Target, an anti-anti-sigma factor from Betaproteobacteria: MTNQSTVALPDLVTMHVASGVLQTMSKSLEAQTETTATVDAQGLQTFDSSAVAVLLELRRGLAQKGRLLQVINQPPKLLELVALYGVSELLPA

Starting minibinder, 93 residues: SDIIAAMKAAKNEKDVDKQIKKLEDIYDDVMALAKKKGKKIRRKLEDVADFVHLIIEALEGGNKDKDLLSYLFDNLIKLYAKVKAMMEAGEDN

Folding the sequences together gives this model.
Amino acid sequence: MTNQSTVALPDLVTMHVASGVLQTMSKSLEAQTETTATVDAQGLQTFDSSAVAVLLELRRGLAQKGRLLQVINQPPKLLELVALYGVSELLPA
Amino acid sequence: SDIIAAMKAAKNEKDVDKQIKKLEDIYDDVMALAKKKGKKIRRKLEDVADFVHLIIEALEGGNKDKDLLSYLFDNLIKLYAKVKAMMEAGEDN
């Protein structure tokens, strides 16, 4: 169930669109004041390592403002990449 | 191997633009190697190349977390070393 504090990943996050996704999601998250920023990955369908890169950069930006990142509804392929790269603890569900 | 040495050189490169260039060359070398392999090894080498791309995107995004970057480089090197051992064991047959 999505609330006003949840920001969704789009269905496509690959190399060519990752910068735009990061910029858009950063603006949406900055409009919120909650200590834990929640990103919803339910809609994510087509992606590569760029999705993990976007999430790590969102995490870094939030941390600079004392906020935490949570990524809910991670599809199995995303969980696999996150584990493969060794960053599961940085991108909690 | 030459790819492992290249990854270590990229990890230790202090100039971010040169570091990215080294990683781009590594990406190309890994993909060229992948094209010579059967499906099992090729997929694993493509995962390595995707991991290289993750680090490139983190650097291009201005990530200054040197501990995270060092950790990612170490994980990349470990992943490639595992695939290299599989290739040397003939698992692509």
């Amino acid at each position: 169930m999505t609330n006003q504090s949840t920001v969704a990943l789009p269905d496509l996050v690959t190399m060519h669109v990752a910068s735009g996704v990061l910029q858009t999601m950063s603006k949406s998250l900055e409009a919120q004041t909650e200590t834990t920023a929640t990103v919803d990955a339910q809609g994510l369908q087509t992606f590569d390592s760029s999705a993990v890169a976007v999430l790590l950069e969102l995490r870094r930006g939030l941390a600079q403002k004392g906020r935490l990142l949570q990524v809910i509804n991670q599809p199995p392929k995303l969980l696999e990449l996150v584990a493969l790269y060794g960053v599961s603890e940085l991108l909690p569900a | 191997s030459d790819i492992i040495a290249a990854m270590k050189a990229a990890k230790n490169e202090k100039d971010v633009d040169k570091q990215i260039k080294k990683l781009e060359d590594i990406y190309d070398d890994v993909m060229a190697l992948a094209k010579k392999k059967g499906k099992k090894i090729r997929r694993k080498l493509e995962d390595v190349a995707d991991f290289v791309h993750l680090i490139i995107e983190a650097l291009e995004g201005g990530n200054k977390d040197k501990d995270l970057l060092s950790y990612l480089f170490d994980n990349l090197i470990k992943l490639y070393a595992k695939v290299k051992a599989m290739m040397e064991a003939g698992e692509d047959n």

The site is mostly helical. Binder helix 3 lies against target M15, S49, S50, V52, A53, L84 and Y85, the following loop reaches target E57 and R60, and helix 4 meets target L84 to G86. All structures and binding effects here are computed and would need experiments to confirm them. Each round edits the current lead, initially the starting design, and edits carry forward only when the variant outranks it.

## Round 1: Y71F

Binder Y71, on helix 4, rests on target G86 and hydrogen-bonds to its backbone. The Y71F variant is predicted to engage the target about as strongly as the current lead. F71 still touches G86, suggesting that the hydroxyl adds little.

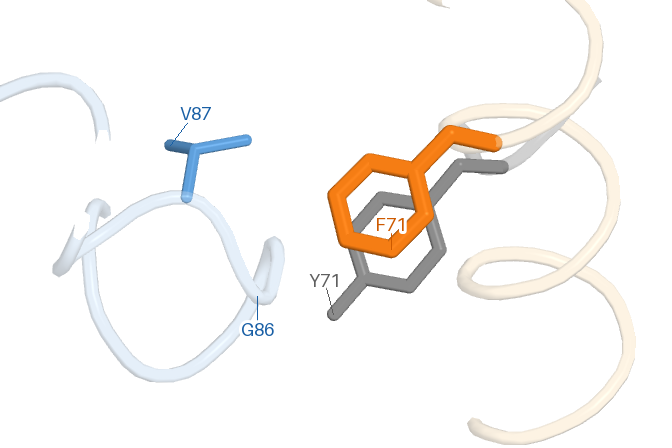
Y71F beside target G86 and V87, with the old side chain gray, the new one orange and target residues blue. These views use one predicted model apiece and draw its polar contacts as dashes; a bond that most other predictions lack is treated as absent in the text.

## Round 2: L54T

Binder L54, on helix 3, contacts target V52, A53 and Y85. Assuming the binder acquires L54T, the complex is expected to be about as stable as before. T54 keeps those contacts and hydrogen-bonds to the side chain and backbone of target S49, which may offset the lost hydrophobic bulk.

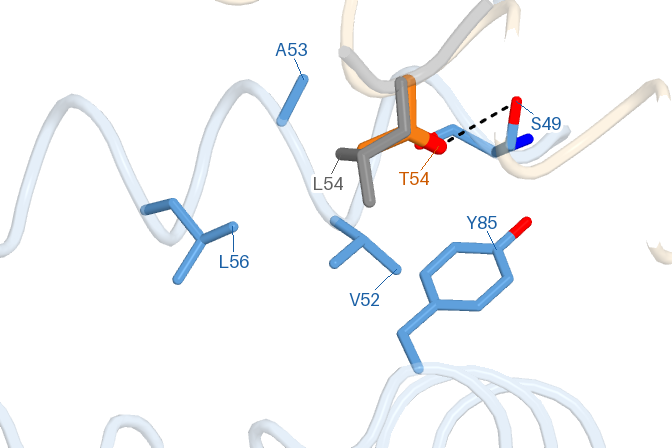
L54T among target S49, V52, A53, L56 and Y85.

## Round 3: D50Y

Binder D50, on helix 3, makes a backbone hydrogen bond to target S49. With D50Y, the modelled complex seems more loosely bound. The tyrosine cannot be placed reliably, so its contacts offer no explanation.

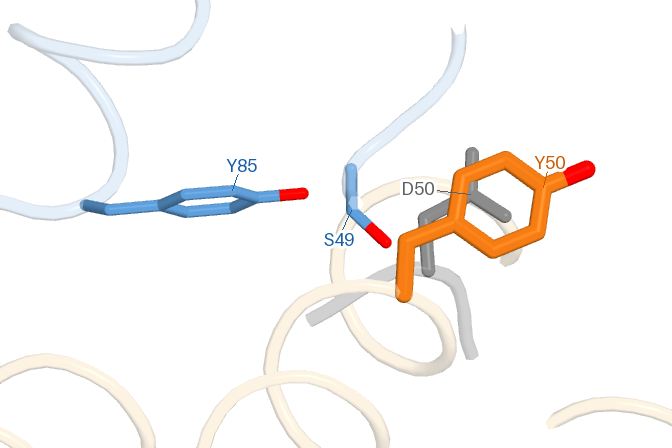
D50Y near target S49 and Y85.

## Round 4: E57K

Binder E57, on helix 3, hydrogen-bonds to target S50 and lies against S50 and A53. Predicted binding strength for the E57K variant is lower than for the current lead. K57 touches target M15 instead, and giving up both original partners probably explains the drop.

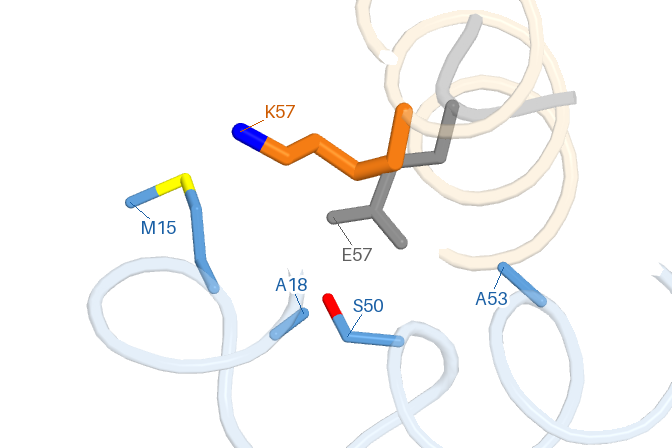
E57K with target M15, A18, S50 and A53.

## Round 5: G61L

Binder G61, late in helix 3, only grazes target E57. The G61L variant is predicted to engage the target far more strongly than the current lead, and replaces it. L61 reaches target A18, S19, L22, A53 and V54, likely burying a largely nonpolar patch that glycine leaves uncovered.

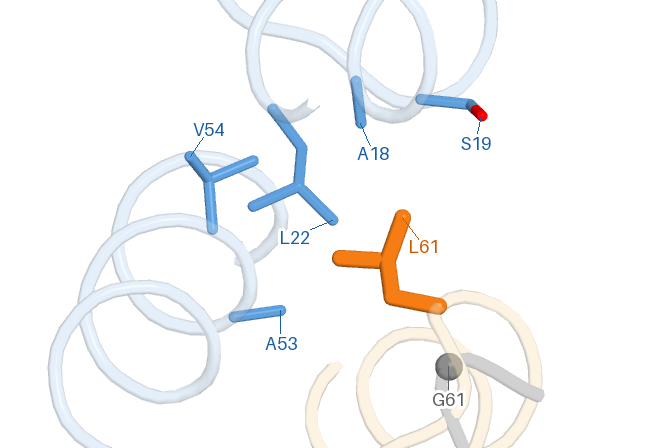
G61L with target A18, S19, L22, A53 and V54.

## Round 6: E57V

Binder E57 now hydrogen-bonds to target S49 and S50, close to the like charge of target D48. Assuming the binder acquires E57V, the complex is expected to be more stable, and the edit is kept. V57 fits against target M15, S50 and A53, while binder H53 gains a hydrogen bond to target S49. Valine plausibly removes the repulsion while, unlike lysine, preserving contact with S50 and A53.

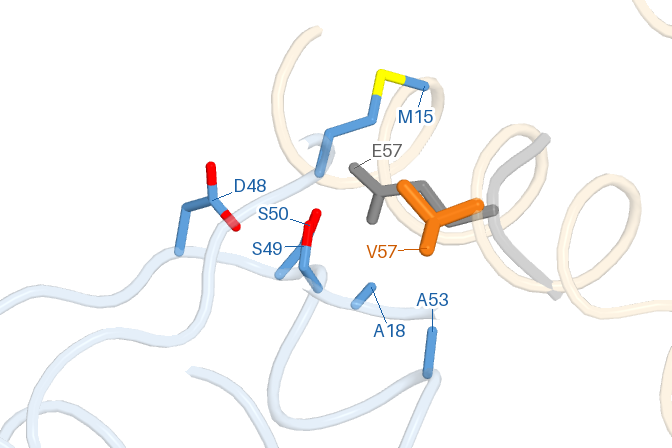
E57V amid target M15, A18, D48, S49, S50 and A53.

## Round 7: F51Y and L68G

Binder F51, on helix 3, leans on target Y85, and binder L68, on helix 4, on target L56. With F51Y and L68G, the modelled complex seems much more loosely bound. Y51 adds a hydrogen bond to the Y85 backbone, but G68 makes no lasting target contact, and binder D50 and Y71 each lose an interaction. Glycine may destabilize helix 4, though this round alone cannot separate the edits.

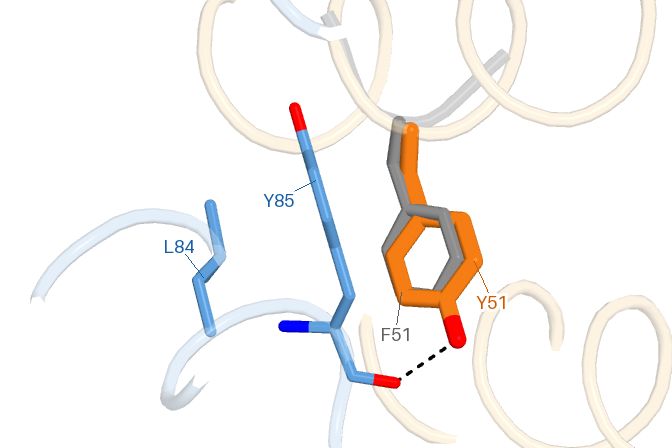
F51Y beside target L84 and Y85.

## Round 8: F51W and A58Q

Binder F51 contacts target Y85, while binder A58, also on helix 3, just brushes target A53. Computed binding strength for the variant with F51W and A58Q is far lower than for the current lead. W51 touches target L84 and Y85, and Q58 meets A53 and L56, hydrogen-bonding to the A53 backbone. Binder L68, N75 and L79 all lose contacts, so either larger side chain, or both, may push helix 4 away.

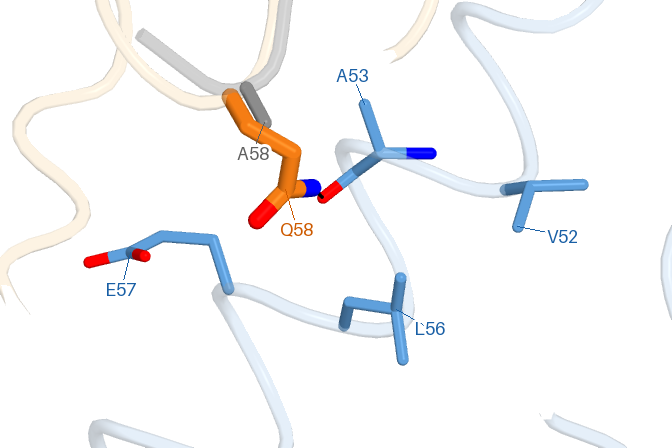
A58Q facing target V52, A53, L56 and E57.

## Round 9: L54V

Binder L54 now sits among target S49, V52, A53 and Y85, with a backbone hydrogen bond to S49. The L54V variant is predicted to engage the target far less strongly than the current lead. V54 loses V52 and the hydrogen bond, and binder L68 leaves target L56. Similarly sized threonine is tolerated in round 2, so valine may suffer from being short without a compensating hydroxyl, although the two rounds start from different leads.

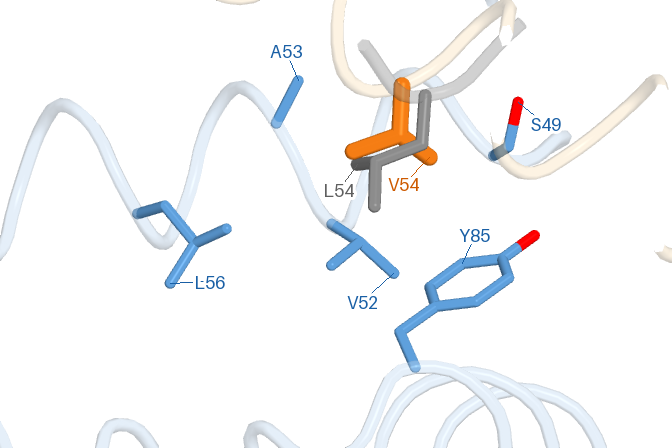
L54V among target S49, V52, A53, L56 and Y85.

## Round 10: D50S and A58L

Binder D50 has its backbone hydrogen bond to target S49, and binder A58 scarcely reaches target A53. Assuming the binder acquires D50S and A58L, the complex is expected to be more stable, and both edits carry forward. Binder S50 hydrogen-bonds to target Y85, L58 covers target A53, L56 and E57, and binder E60 picks up target M15, though L68 loses target L56. The gain could come from the new bond, the wider packing or both.

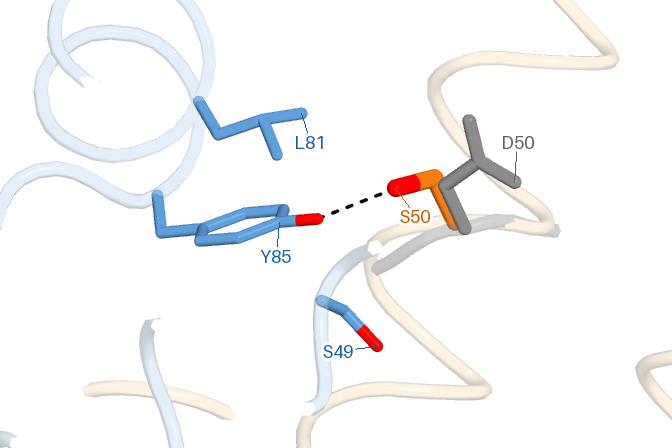
D50S near target S49, L81 and Y85.

## Round 11: S50Y and N63D

Binder S50 hydrogen-bonds to target Y85, and binder N63, in the loop, to target E57. With S50Y and N63D, the modelled complex seems more loosely bound. Y50 makes only backbone hydrogen bonds, to target S49 and Y85. D63 forms a salt bridge with target R60 but sits near the negative charge of target E57. That repulsion may contribute, as may the tyrosine, which is also unfavorable in round 3.

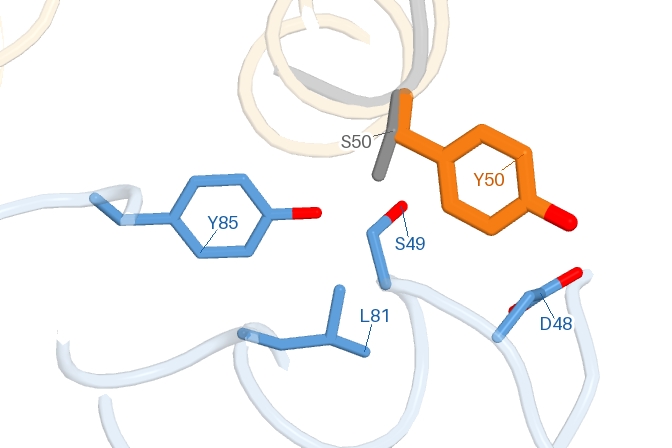
S50Y with target D48, S49, L81 and Y85.

## Round 12: F51Y

Binder F51, against target Y85, is now edited alone. Predicted binding strength for the F51Y variant is about level with the current lead. Y51 gains a hydrogen bond to the Y85 backbone as binder N75 loses one, apparently an even trade. This points to L68G as the likelier cause of the drop in round 7.

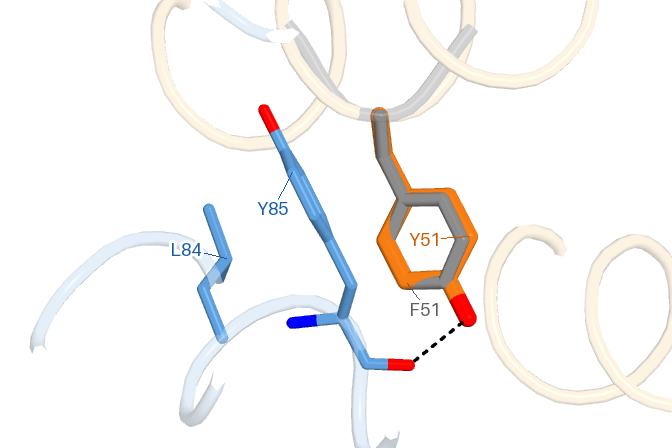
F51Y next to target L84 and Y85.

## Round 13: L58V

Binder L58 spans target A53, L56 and E57. The L58V variant is predicted to engage the target about as strongly as the current lead. V58 touches only A53, which suggests that leucine's longer reach is dispensable.

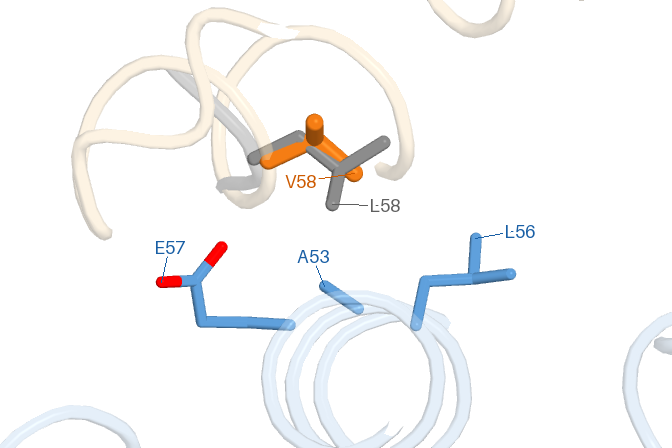
L58V facing target A53, L56 and E57.

## Round 14: F51L

The ring of binder F51 lies on target Y85. Assuming the binder acquires F51L, the complex is expected to be roughly as stable as before. L51 holds the same contact, so an aromatic ring appears unnecessary.

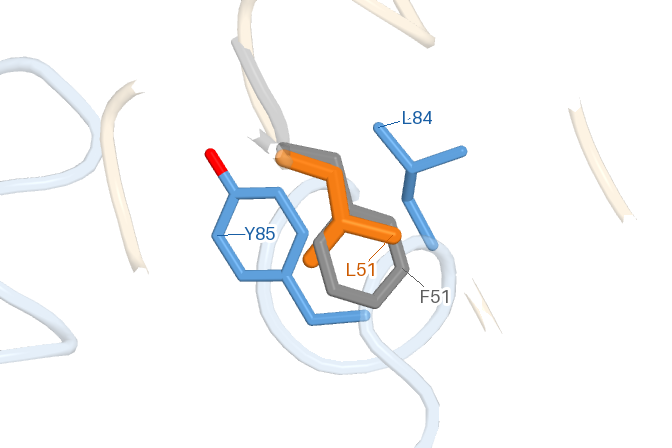
F51L beside target L84 and Y85.

## Round 15: L61I

Binder L61 contacts target A18, S19, L22, A53, V54 and E57. With L61I, the modelled complex seems about as tightly bound. I61 retains all but V54, and probably covers the patch similarly, being alike in size and hydrophobicity.

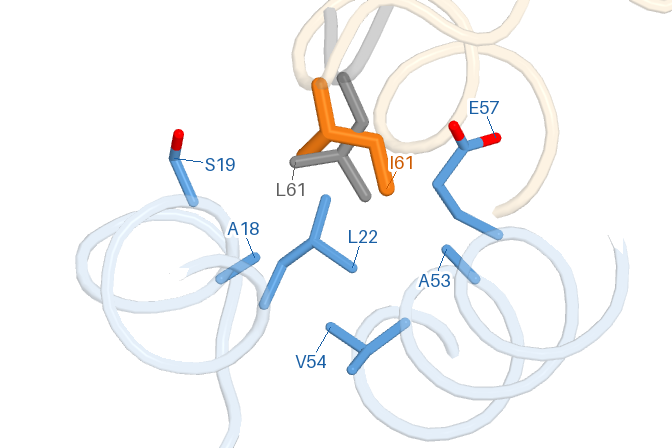
L61I with target A18, S19, L22, A53, V54 and E57.

## Round 16: E60M

Binder E60, on helix 3, rests against target M15. Computed binding strength for the E60M variant is roughly level with the current lead. M60 keeps that contact, which seems indifferent to charge.

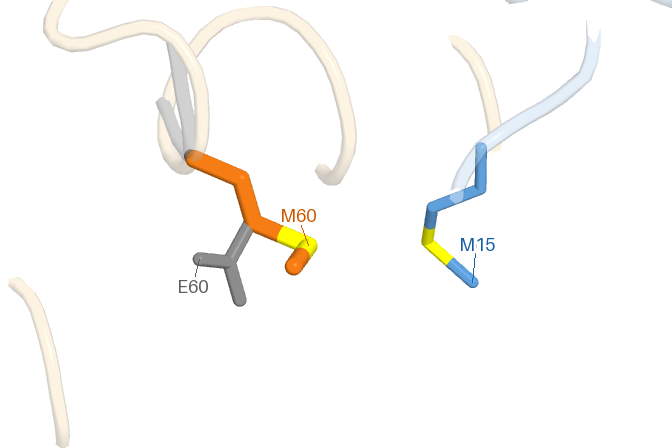
E60M beside target M15.

## Round 17: L79I

Binder L79, on helix 4, now only skims target L84. The L79I variant is predicted to engage the target about as strongly as the current lead. I79 is just as marginal, presumably leaving its shape little influence.

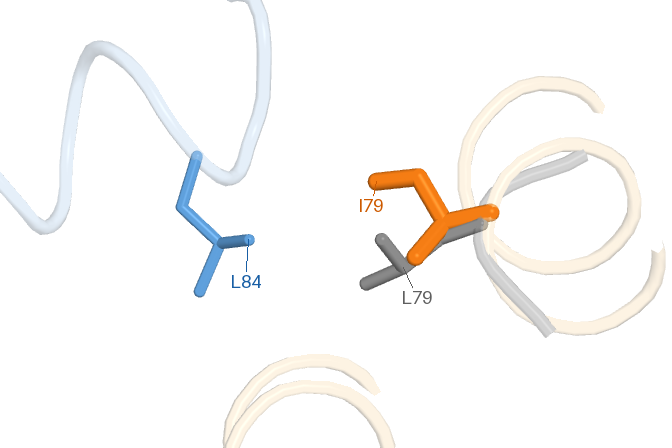
L79I near target L84.

## Round 18: F51V

Binder F51 has target Y85 as its packing partner. Assuming the binder acquires F51V, the complex is expected to be about as stable as before. V51 touches both L84 and Y85, so a smaller hydrophobic residue appears sufficient.

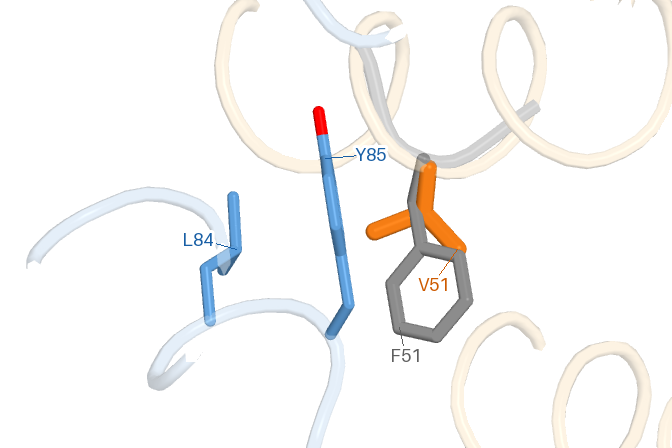
F51V with target L84 and Y85.

## The final design

The best design is the round 10 variant, which carries D50S, E57V, A58L and G61L. It is predicted to bind far better than the start, with a confidently modelled interface.

Final sequence: SDIIAAMKAAKNEKDVDKQIKKLEDIYDDVMALAKKKGKKIRRKLEDVASFVHLIIVLLELGNKDKDLLSYLFDNLIKLYAKVKAMMEAGEDN

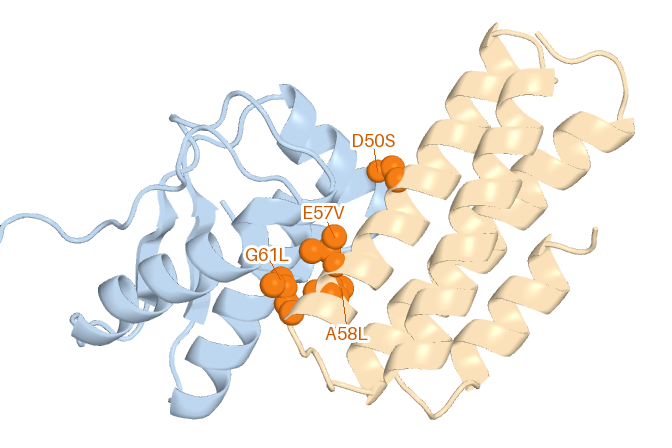
The final complex, with the target pale blue, the binder pale orange and side chains that differ from the start as orange spheres.

## What this target wants

The predictions favor a hydrophobic face on binder helix 3. The clearest gain is at position 61, where leucine or isoleucine covers the patch around target A18, L22 and A53. Valine suits position 57, near acidic target D48, and leucine suits position 54, against target V52 and Y85. Serine at binder 50 and leucine at 58 are favored as a pair, with valine an equal alternative at 58.

Around this core, binder H53, N63 and N75 hydrogen-bond to target S49, E57 and the Y85 backbone, respectively. Binder position 51 accepts phenylalanine, tyrosine, leucine or valine, and the edits tried at 60, 71 and 79 change little.

On the binder, the predictions disfavor tyrosine at 50, valine at 54, lysine or glutamate at 57, and glycine at 61. L68G, N63D, F51W and A58Q also warrant caution, although each appears only alongside another edit. Overall, the models favor covering the target's nonpolar surface while keeping helix 4 in contact, and an added hydrogen bond or salt bridge is no guarantee of a gain.